# Changes to a minibinder against a VapC toxin

The target was a type II toxin-antitoxin system VapC family toxin from Bacteroidota.

Target sequence: MNGIDLQAFCDTNIAIYLLSGDEHLAELLQGMDTKLSFITELELLSKPNITPGETVKTKAFINQCTVVDISPAIKKKVIEIRLKMKIKLPDAIIAASAITLGLPIITADKQFEKIPGLSAIIVNR

Starting binder: MTEEERKEAEKEAEKLFDEMLKKKKVSVPGLPIDIYFSNLPNEKSIEQARLFFAKAYVISLEQ

The two are predicted to dock like this:
């Protein structure tokens, strides 16, 4: 069970920390099935002024993860969450994806603790 | 760490996780990053949290 069976979503900021070379976070997540929402993929690759070198490195990181696309179930959950709390659409998509798949989210953002049905692993750098 | 030492550490992690879960405050001490677990609404999420806790605990012992 040594991390091979472990699955979790990362929010966009955690993905950015990993891309920036956070060695402690990388060690914690090594060997797990890291899930990214399609919206995280878009945010990472559409960063303003992204360089070709950054694009190559970002694509390599994303290829090591499992990207979860939008689905009717996820859309329904996004709507439910945003009707009940103030949360930006990209964050709601990530949360809804994790809830729909029954997986935790790894995040530094405490707002995710307030989302009913979402298991959160809070990391403080 | 030997295979035997790793299995013992994972057994210790299981005991610690269960004790912390009963107290409704699950965190991993001894790491450069503070980690804690919030909202464990179902058995699948508890099992994933248990696996992550065990991994983080073993890392804390290898420092």
């Amino acid at each position: 069970m040594n991390g091979i069976d472990l699955q979790a979503f990362c929010d966009t900021n955690i993905a950015i920390y990993l891309l920036s070379g956070d060695e402690h976070l990388a060690e914690l997540l090594q060997g797990m099935d890291t899930k990214l929402s399609f919206i995280t993929e878009l945010e990472l690759l559409s960063k303003p002024n992204i360089t070709p070198g950054e694009t190559v490195k970002t694509k390599a990181f994303i290829n090591q993860c499992t990207v979860v696309d939008i689905s009717p179930a996820i859309k329904k959950k996004v709507i439910e969450i945003r009707l009940k709390m103030k949360i930006k659409l990209p964050d709601a998509i990530i949360a809804a994806s994790a809830i729909t798949l029954g997986l935790p989210i790894i995040t530094a953002d405490k707002q995710f603790e307030k989302i009913p049905g979402l298991s959160a692993i809070i990391v403080n750098r | 760490m030997t295979e035997e030492e790793r299995k013992e550490a994972e057994k210790e992690a299981e005991k610690l996780f269960d004790e912390m879960l009963k107290k409704k405050k699950v965190s991993v001490p001894g790491l450069p990053i503070d980690i804690y677990f919030s909202n464990l609404p179902n058995e699948k999420s508890i099992e994933q949290a248990r696996l992550f806790f065990a991994k983080a605990y073993v890392i804390s012992l290898e420092q």

All structures and binding outcomes here were computed, not measured.

## Trial 1: Y to K at position 36, L to F at position 51

The binder's strand residue Y36 hydrogen-bonded to target E113 and lay against I122, while helical L51 touched target D5 and L6. Predicted affinity fell sharply. K36 formed a salt bridge with E113 but lost the packing against I122, which may have mattered more. F51 kept only L6.

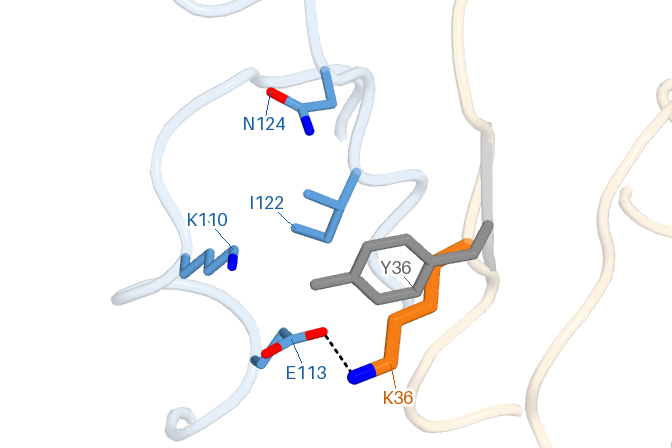
Y to K at position 36 (old side chain gray, new orange), with target K110, E113 and I122 in blue. Throughout, dashed lines are the polar contacts of just the one model drawn; some don't hold up in repeat predictions, and the text doesn't count them.

## Trial 2: Y to E at position 36

Changing only that tyrosine, the partner of target E113, was predicted to weaken binding greatly. E36 still reached target I122, but placed a negative charge beside E113, so repulsion probably contributed.

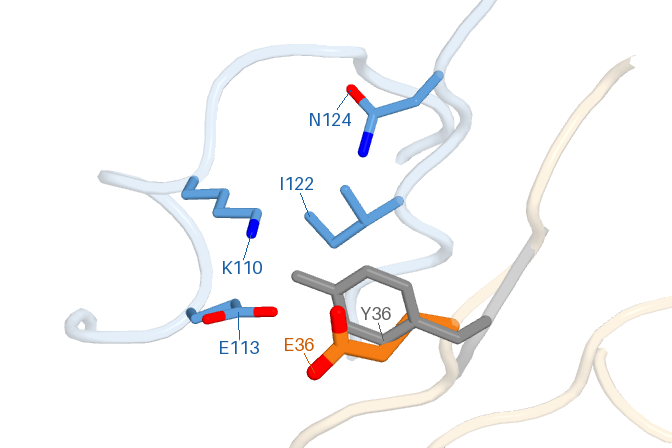
Y to E at position 36, near target E113 and I122.

## Trial 3: P to H at position 32, D to H at 34, I to M at 59

Binder P32 touched target H24, D34 paired backbones with target N124, and I59 met target E27 and L28. The variant came out behind in the prediction. The binder shifted, pairing H32 with N124 and H34 with target I122, while M59 kept the same neighbours. No single cause stood out.

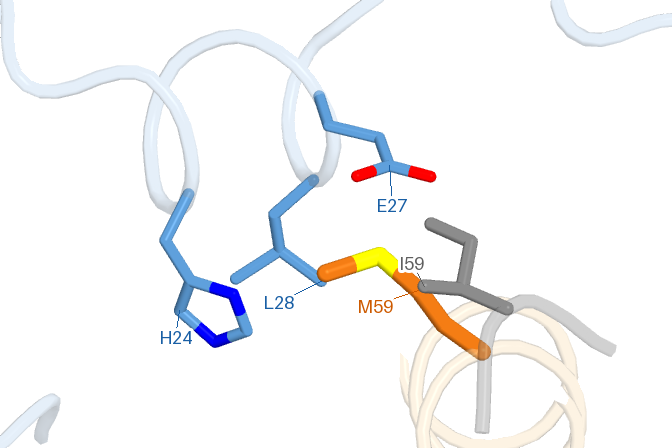
I to M at position 59, near target E27 and L28.

## Trial 4: I to R at position 35, A to G at 56, I to W at 59

Binder I35, I59 and, marginally, A56 all touched target L28. The predicted effect was strongly negative, and the binder could not be placed reliably. Charge beside a hydrophobic patch, glycine in a helix or tryptophan's bulk could each have contributed.

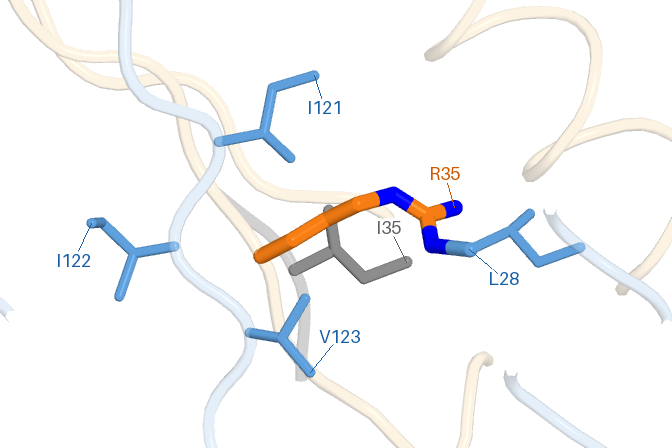
I to R at position 35, with target L28 and I121.

## Trial 5: D to E at position 34, K to R at 44

Binder D34 paired with target N124, and helical K44 bonded to the target's L101 backbone. Predicted affinity rose sharply, and this design replaced the start as the reference. R44 kept that bond and added one to target Q7, as arginine's several donors allow. The strand changed register, pairing E34 with target I122 and P32 with N124, while binder I33 and I35 met target I121. A similar shift had accompanied the loss in trial 3, so register alone seemed insufficient, and neither change was isolated.

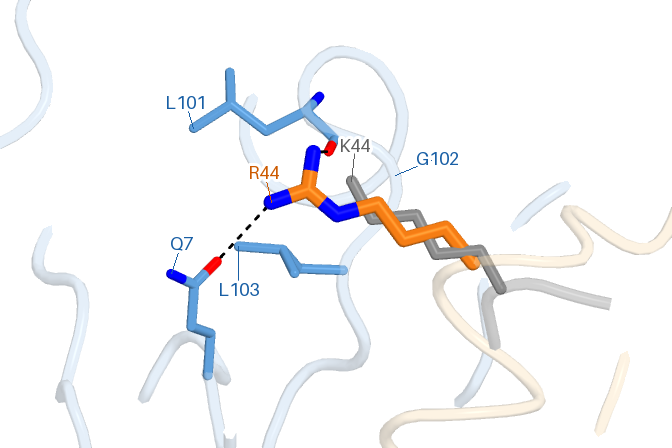
K to R at position 44, near target Q7 and L101.

## Trial 6: L to E at position 31, Q to N at 63

In the binder's loops, L31 grazed target N124 and Q63 had no steady partner. The pair finished far behind in the prediction. E31 and N63 bonded to target H24 and E27 respectively, but the strand slipped back to its earlier register, perhaps outweighing both bonds.

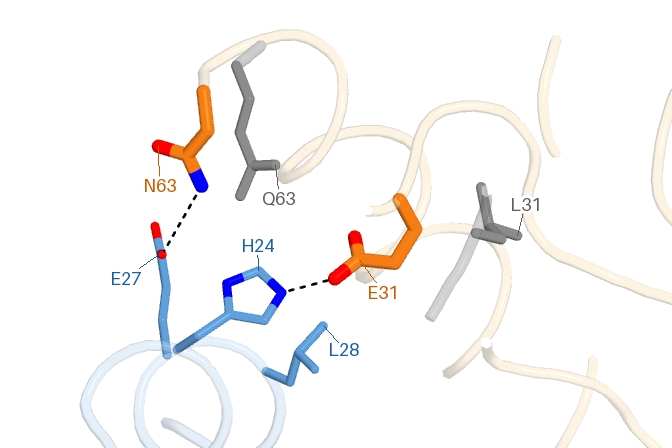
L to E at position 31 and Q to N at 63, near target H24 and E27.

## Trial 7: L to R at position 51

Binder L51 rested against target L6. With arginine, predicted affinity fell. R51 only brushed target I4 and L6, suggesting that a useful hydrophobic contact had gone.

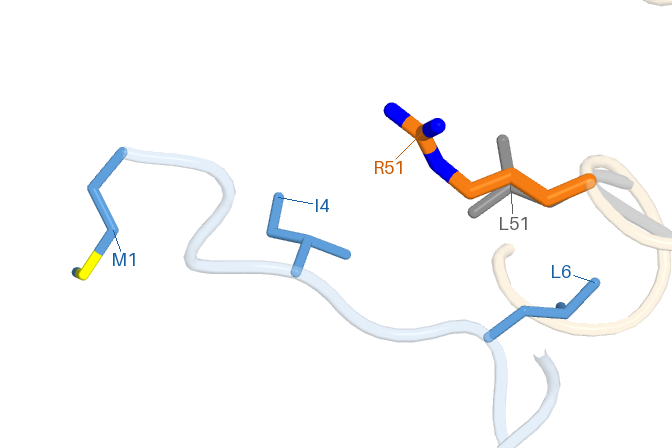
L to R at position 51, near target I4 and L6.

## Trial 8: E to N at position 14, P to A at 41, N to S at 42

Binder E14, in the first helix, grazed target M1. In the loop, P41 had no steady partner and N42 touched target G102. The changes were predicted to strengthen binding and joined the reference. The new residues made little contact, though binder R44 gained a bond to the G102 backbone and I33 moved onto target L28. Any benefit was probably indirect.

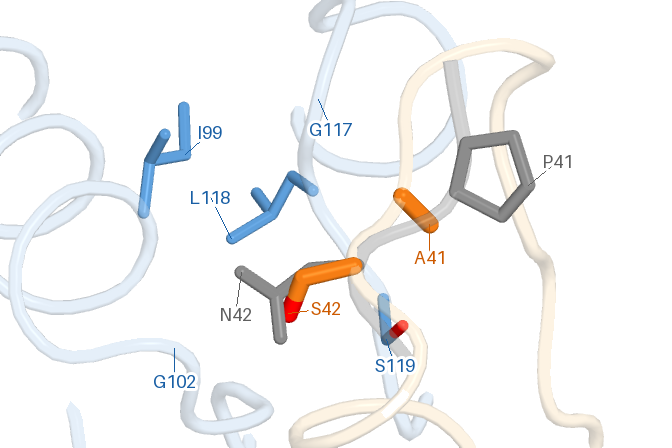
P to A at position 41 and N to S at 42, near target G102 and G117.

## Trial 9: P to V at position 32, I to V at 35

Binder P32 held target N124, and I35 lay against target I121. The predicted effect was negative. V32 lost steady contact and the shorter V35 scarcely reached I121, so proline's rigidity or isoleucine's reach may have been missed.

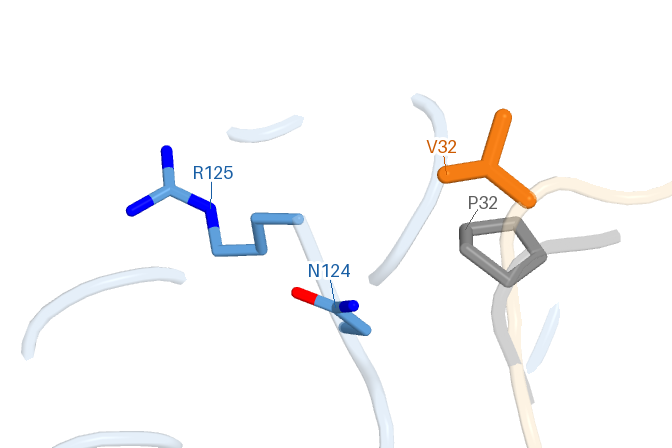
P to V at position 32, near target N124 and R125.

## Trial 10: S to T at position 45

The binder's helical S45 nestled against target G102 and L103 and bonded to S119. Threonine came out behind in the prediction. It added a bond to the L103 backbone, but binder R44 lost its bond to G102. The extra methyl may have crowded the site.

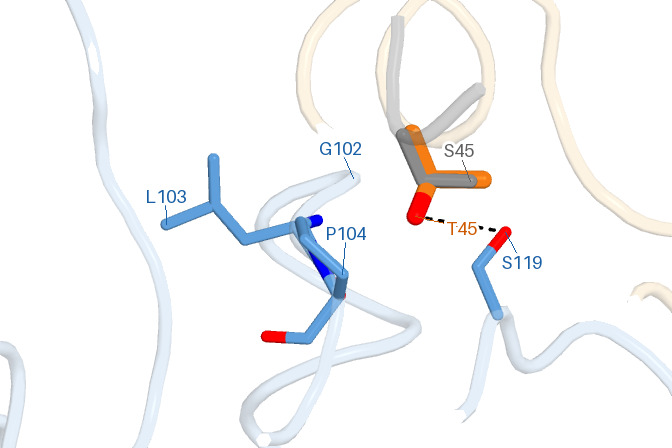
S to T at position 45, near target G102, L103 and S119.

## Trial 11: F to E at position 52, A to Y at 56

From the binder's second helix, F52 sat among target L6, L28, I106 and I121, and A56 skimmed L28. Predicted affinity fell steeply. Y56 bonded to the L28 backbone, but E52 reached only target L6 and M32. A carboxylate probably suited this hydrophobic pocket poorly.

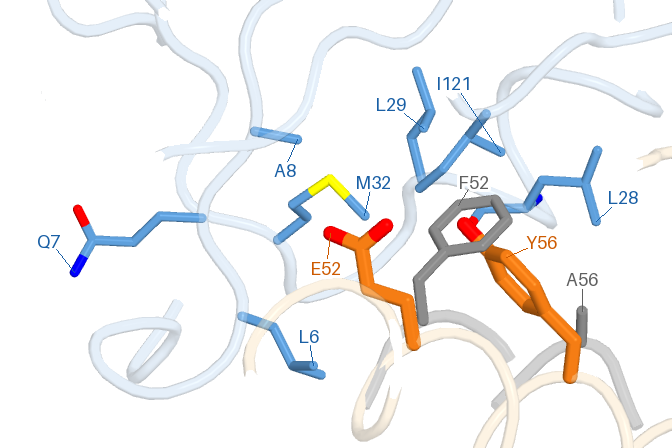
F to E at position 52 and A to Y at 56, near target L6, L28 and M32.

## Trial 12: Y to R at position 36, A to Y at 49, L to K at 51

Binder Y36 lay against target E113 and I122, A49 grazed target P104, and L51 touched target D5 and L6. The combination was predicted to weaken binding. The binder shifted, perhaps to accommodate Y49 against target S119 through I121. R36 formed a salt bridge with E113 but also approached the target's positive K110.

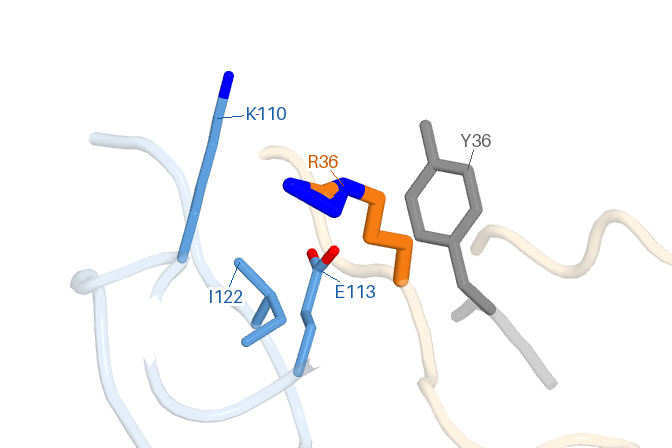
Y to R at position 36, near target K110 and E113, with the old binder overlaid on the new pose.

## Trial 13: E to N at position 34, L to W at 40, F to I at 52

Binder E34 paired with target I122, L40 brushed target P116 and G117, and F52 filled the pocket. Predicted affinity fell. N34 kept the pairing and W40 met P116, but I52 missed target L28 and I106, plausibly underfilling the site.

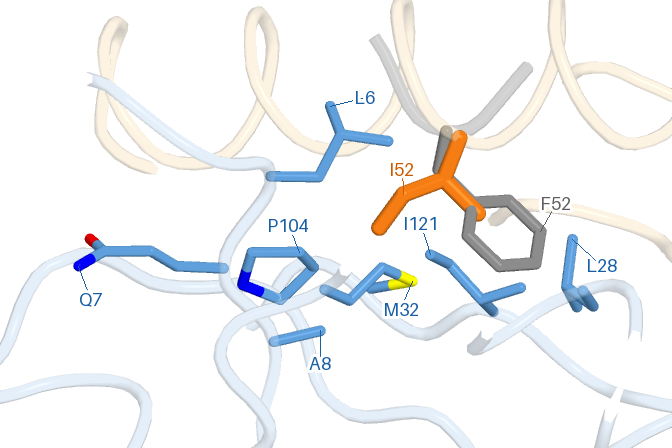
F to I at position 52, near target L6, L28 and I121.

## Trial 14: E to D at position 34, Y to F at 36, K to Y at 55

Binder E34 and Y36 paired with target I122 and A120, while K55 bonded to the target backbone at L28 and Q30. The predicted effect was strongly negative. Y55 bonded to the target's E27 backbone instead, and the strand returned to its starting register. Either could have been costly.

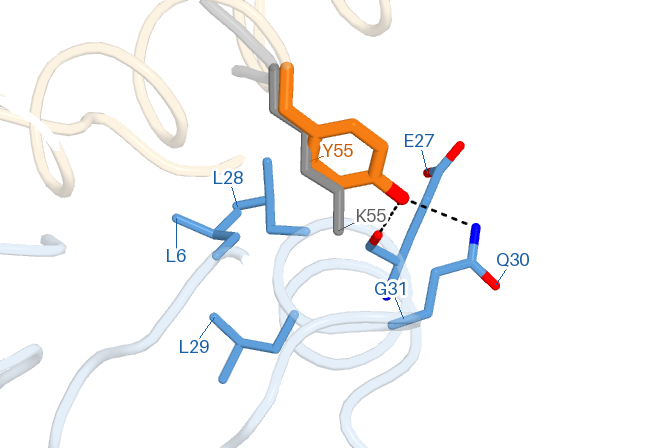
K to Y at position 55, near target E27, L28 and Q30.

## Trial 15: S to G at position 38

Just past the binder's strand, S38 touched target P116 and bonded to G117 and L118. Glycine came out ahead in the prediction and entered the reference. G38 kept only the backbone bond to L118, while binder F52 gained target M32. Glycine may have eased the turn, though the contacts did not establish why it helped.

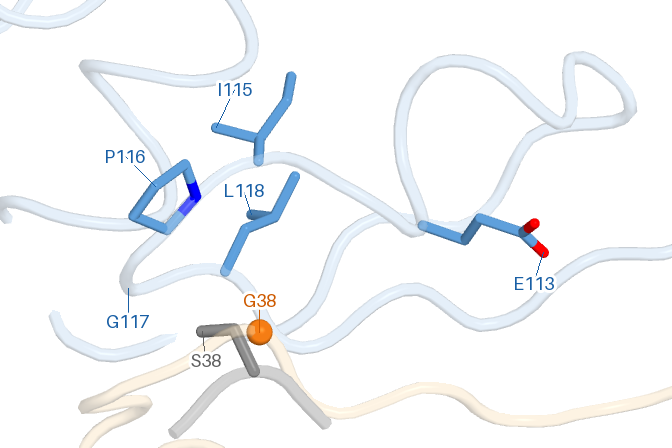
S to G at position 38, near target P116, G117 and L118.

## Trial 16: F to Y at position 37, L to N at 40, F to M at 52

Binder F37 touched target S119, L40 grazed target G117, and F52 occupied the pocket. Predicted affinity fell sharply. Y37 and N40 kept the same neighbours, while M52 traded target I106 for L29. Losing the rigid ring was a plausible cause, though not isolated.

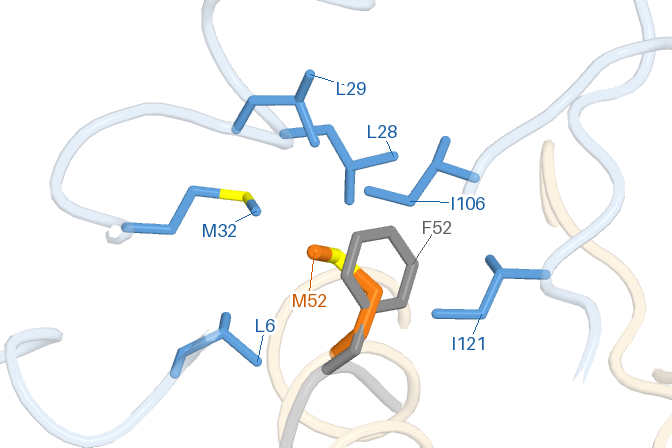
F to M at position 52, near target L29, I106 and I121.

## Trial 17: Y to M at position 36, F to Y at 52, I to V at 59

Binder Y36 covered target E113 and I122, F52 filled the pocket, and I59 met target E27 and L28. These changes were predicted to weaken binding greatly. M36 lost I122, V59 lost steady contact, and Y52 bonded to the L28 backbone but left target L6 and I106. Poorer packing at any of these sites could have been responsible.

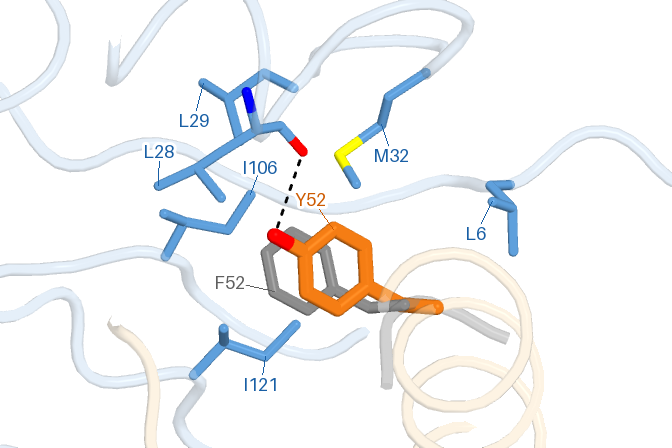
F to Y at position 52, near target L6, L28 and I106.

## The final design

The trial 15 design was best, far ahead of the start in the prediction and with a confidently modelled interface. It carried N14, E34, G38, A41, S42 and R44 from trials 5, 8 and 15.

Final binder: MTEEERKEAEKEANKLFDEMLKKKKVSVPGLPIEIYFGNLASERSIEQARLFFAKAYVISLEQ

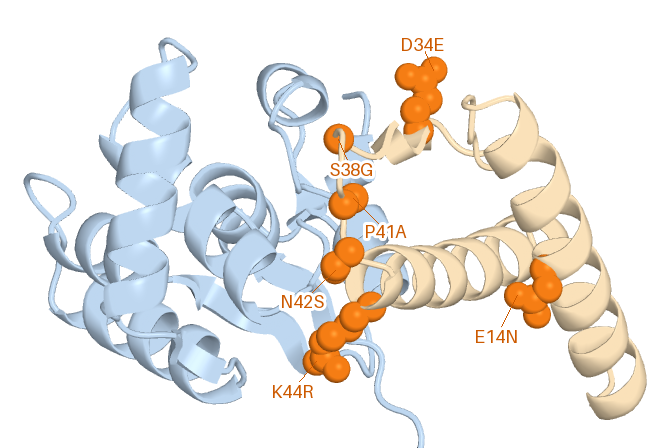
The final complex, with the target pale blue, the binder pale orange and changed side chains as orange spheres.

## What this target wants

The predictions favored a binder strand and its flanking loops pairing backbones with target G117 through N124. Along it they preferred proline at 32, isoleucine at 35 against target I121, tyrosine at 36 against target E113 and I122, and glycine at 38.

On the binder's second helix, they favored phenylalanine at 52 in the hydrophobic pocket, with nonpolar L51 and I59 nearby. Polar anchors came from R44 reaching target Q7, a small S45 beside target G102, and K55 bonding to the target backbone. Many of these preferences rested on combined changes and remained tentative.

The predictions disfavored charge at binder positions 36 and 51, extra bulk at 45, and every design that replaced F52. New hydrogen bonds or salt bridges generally did not compensate when packing or the favored strand register was lost.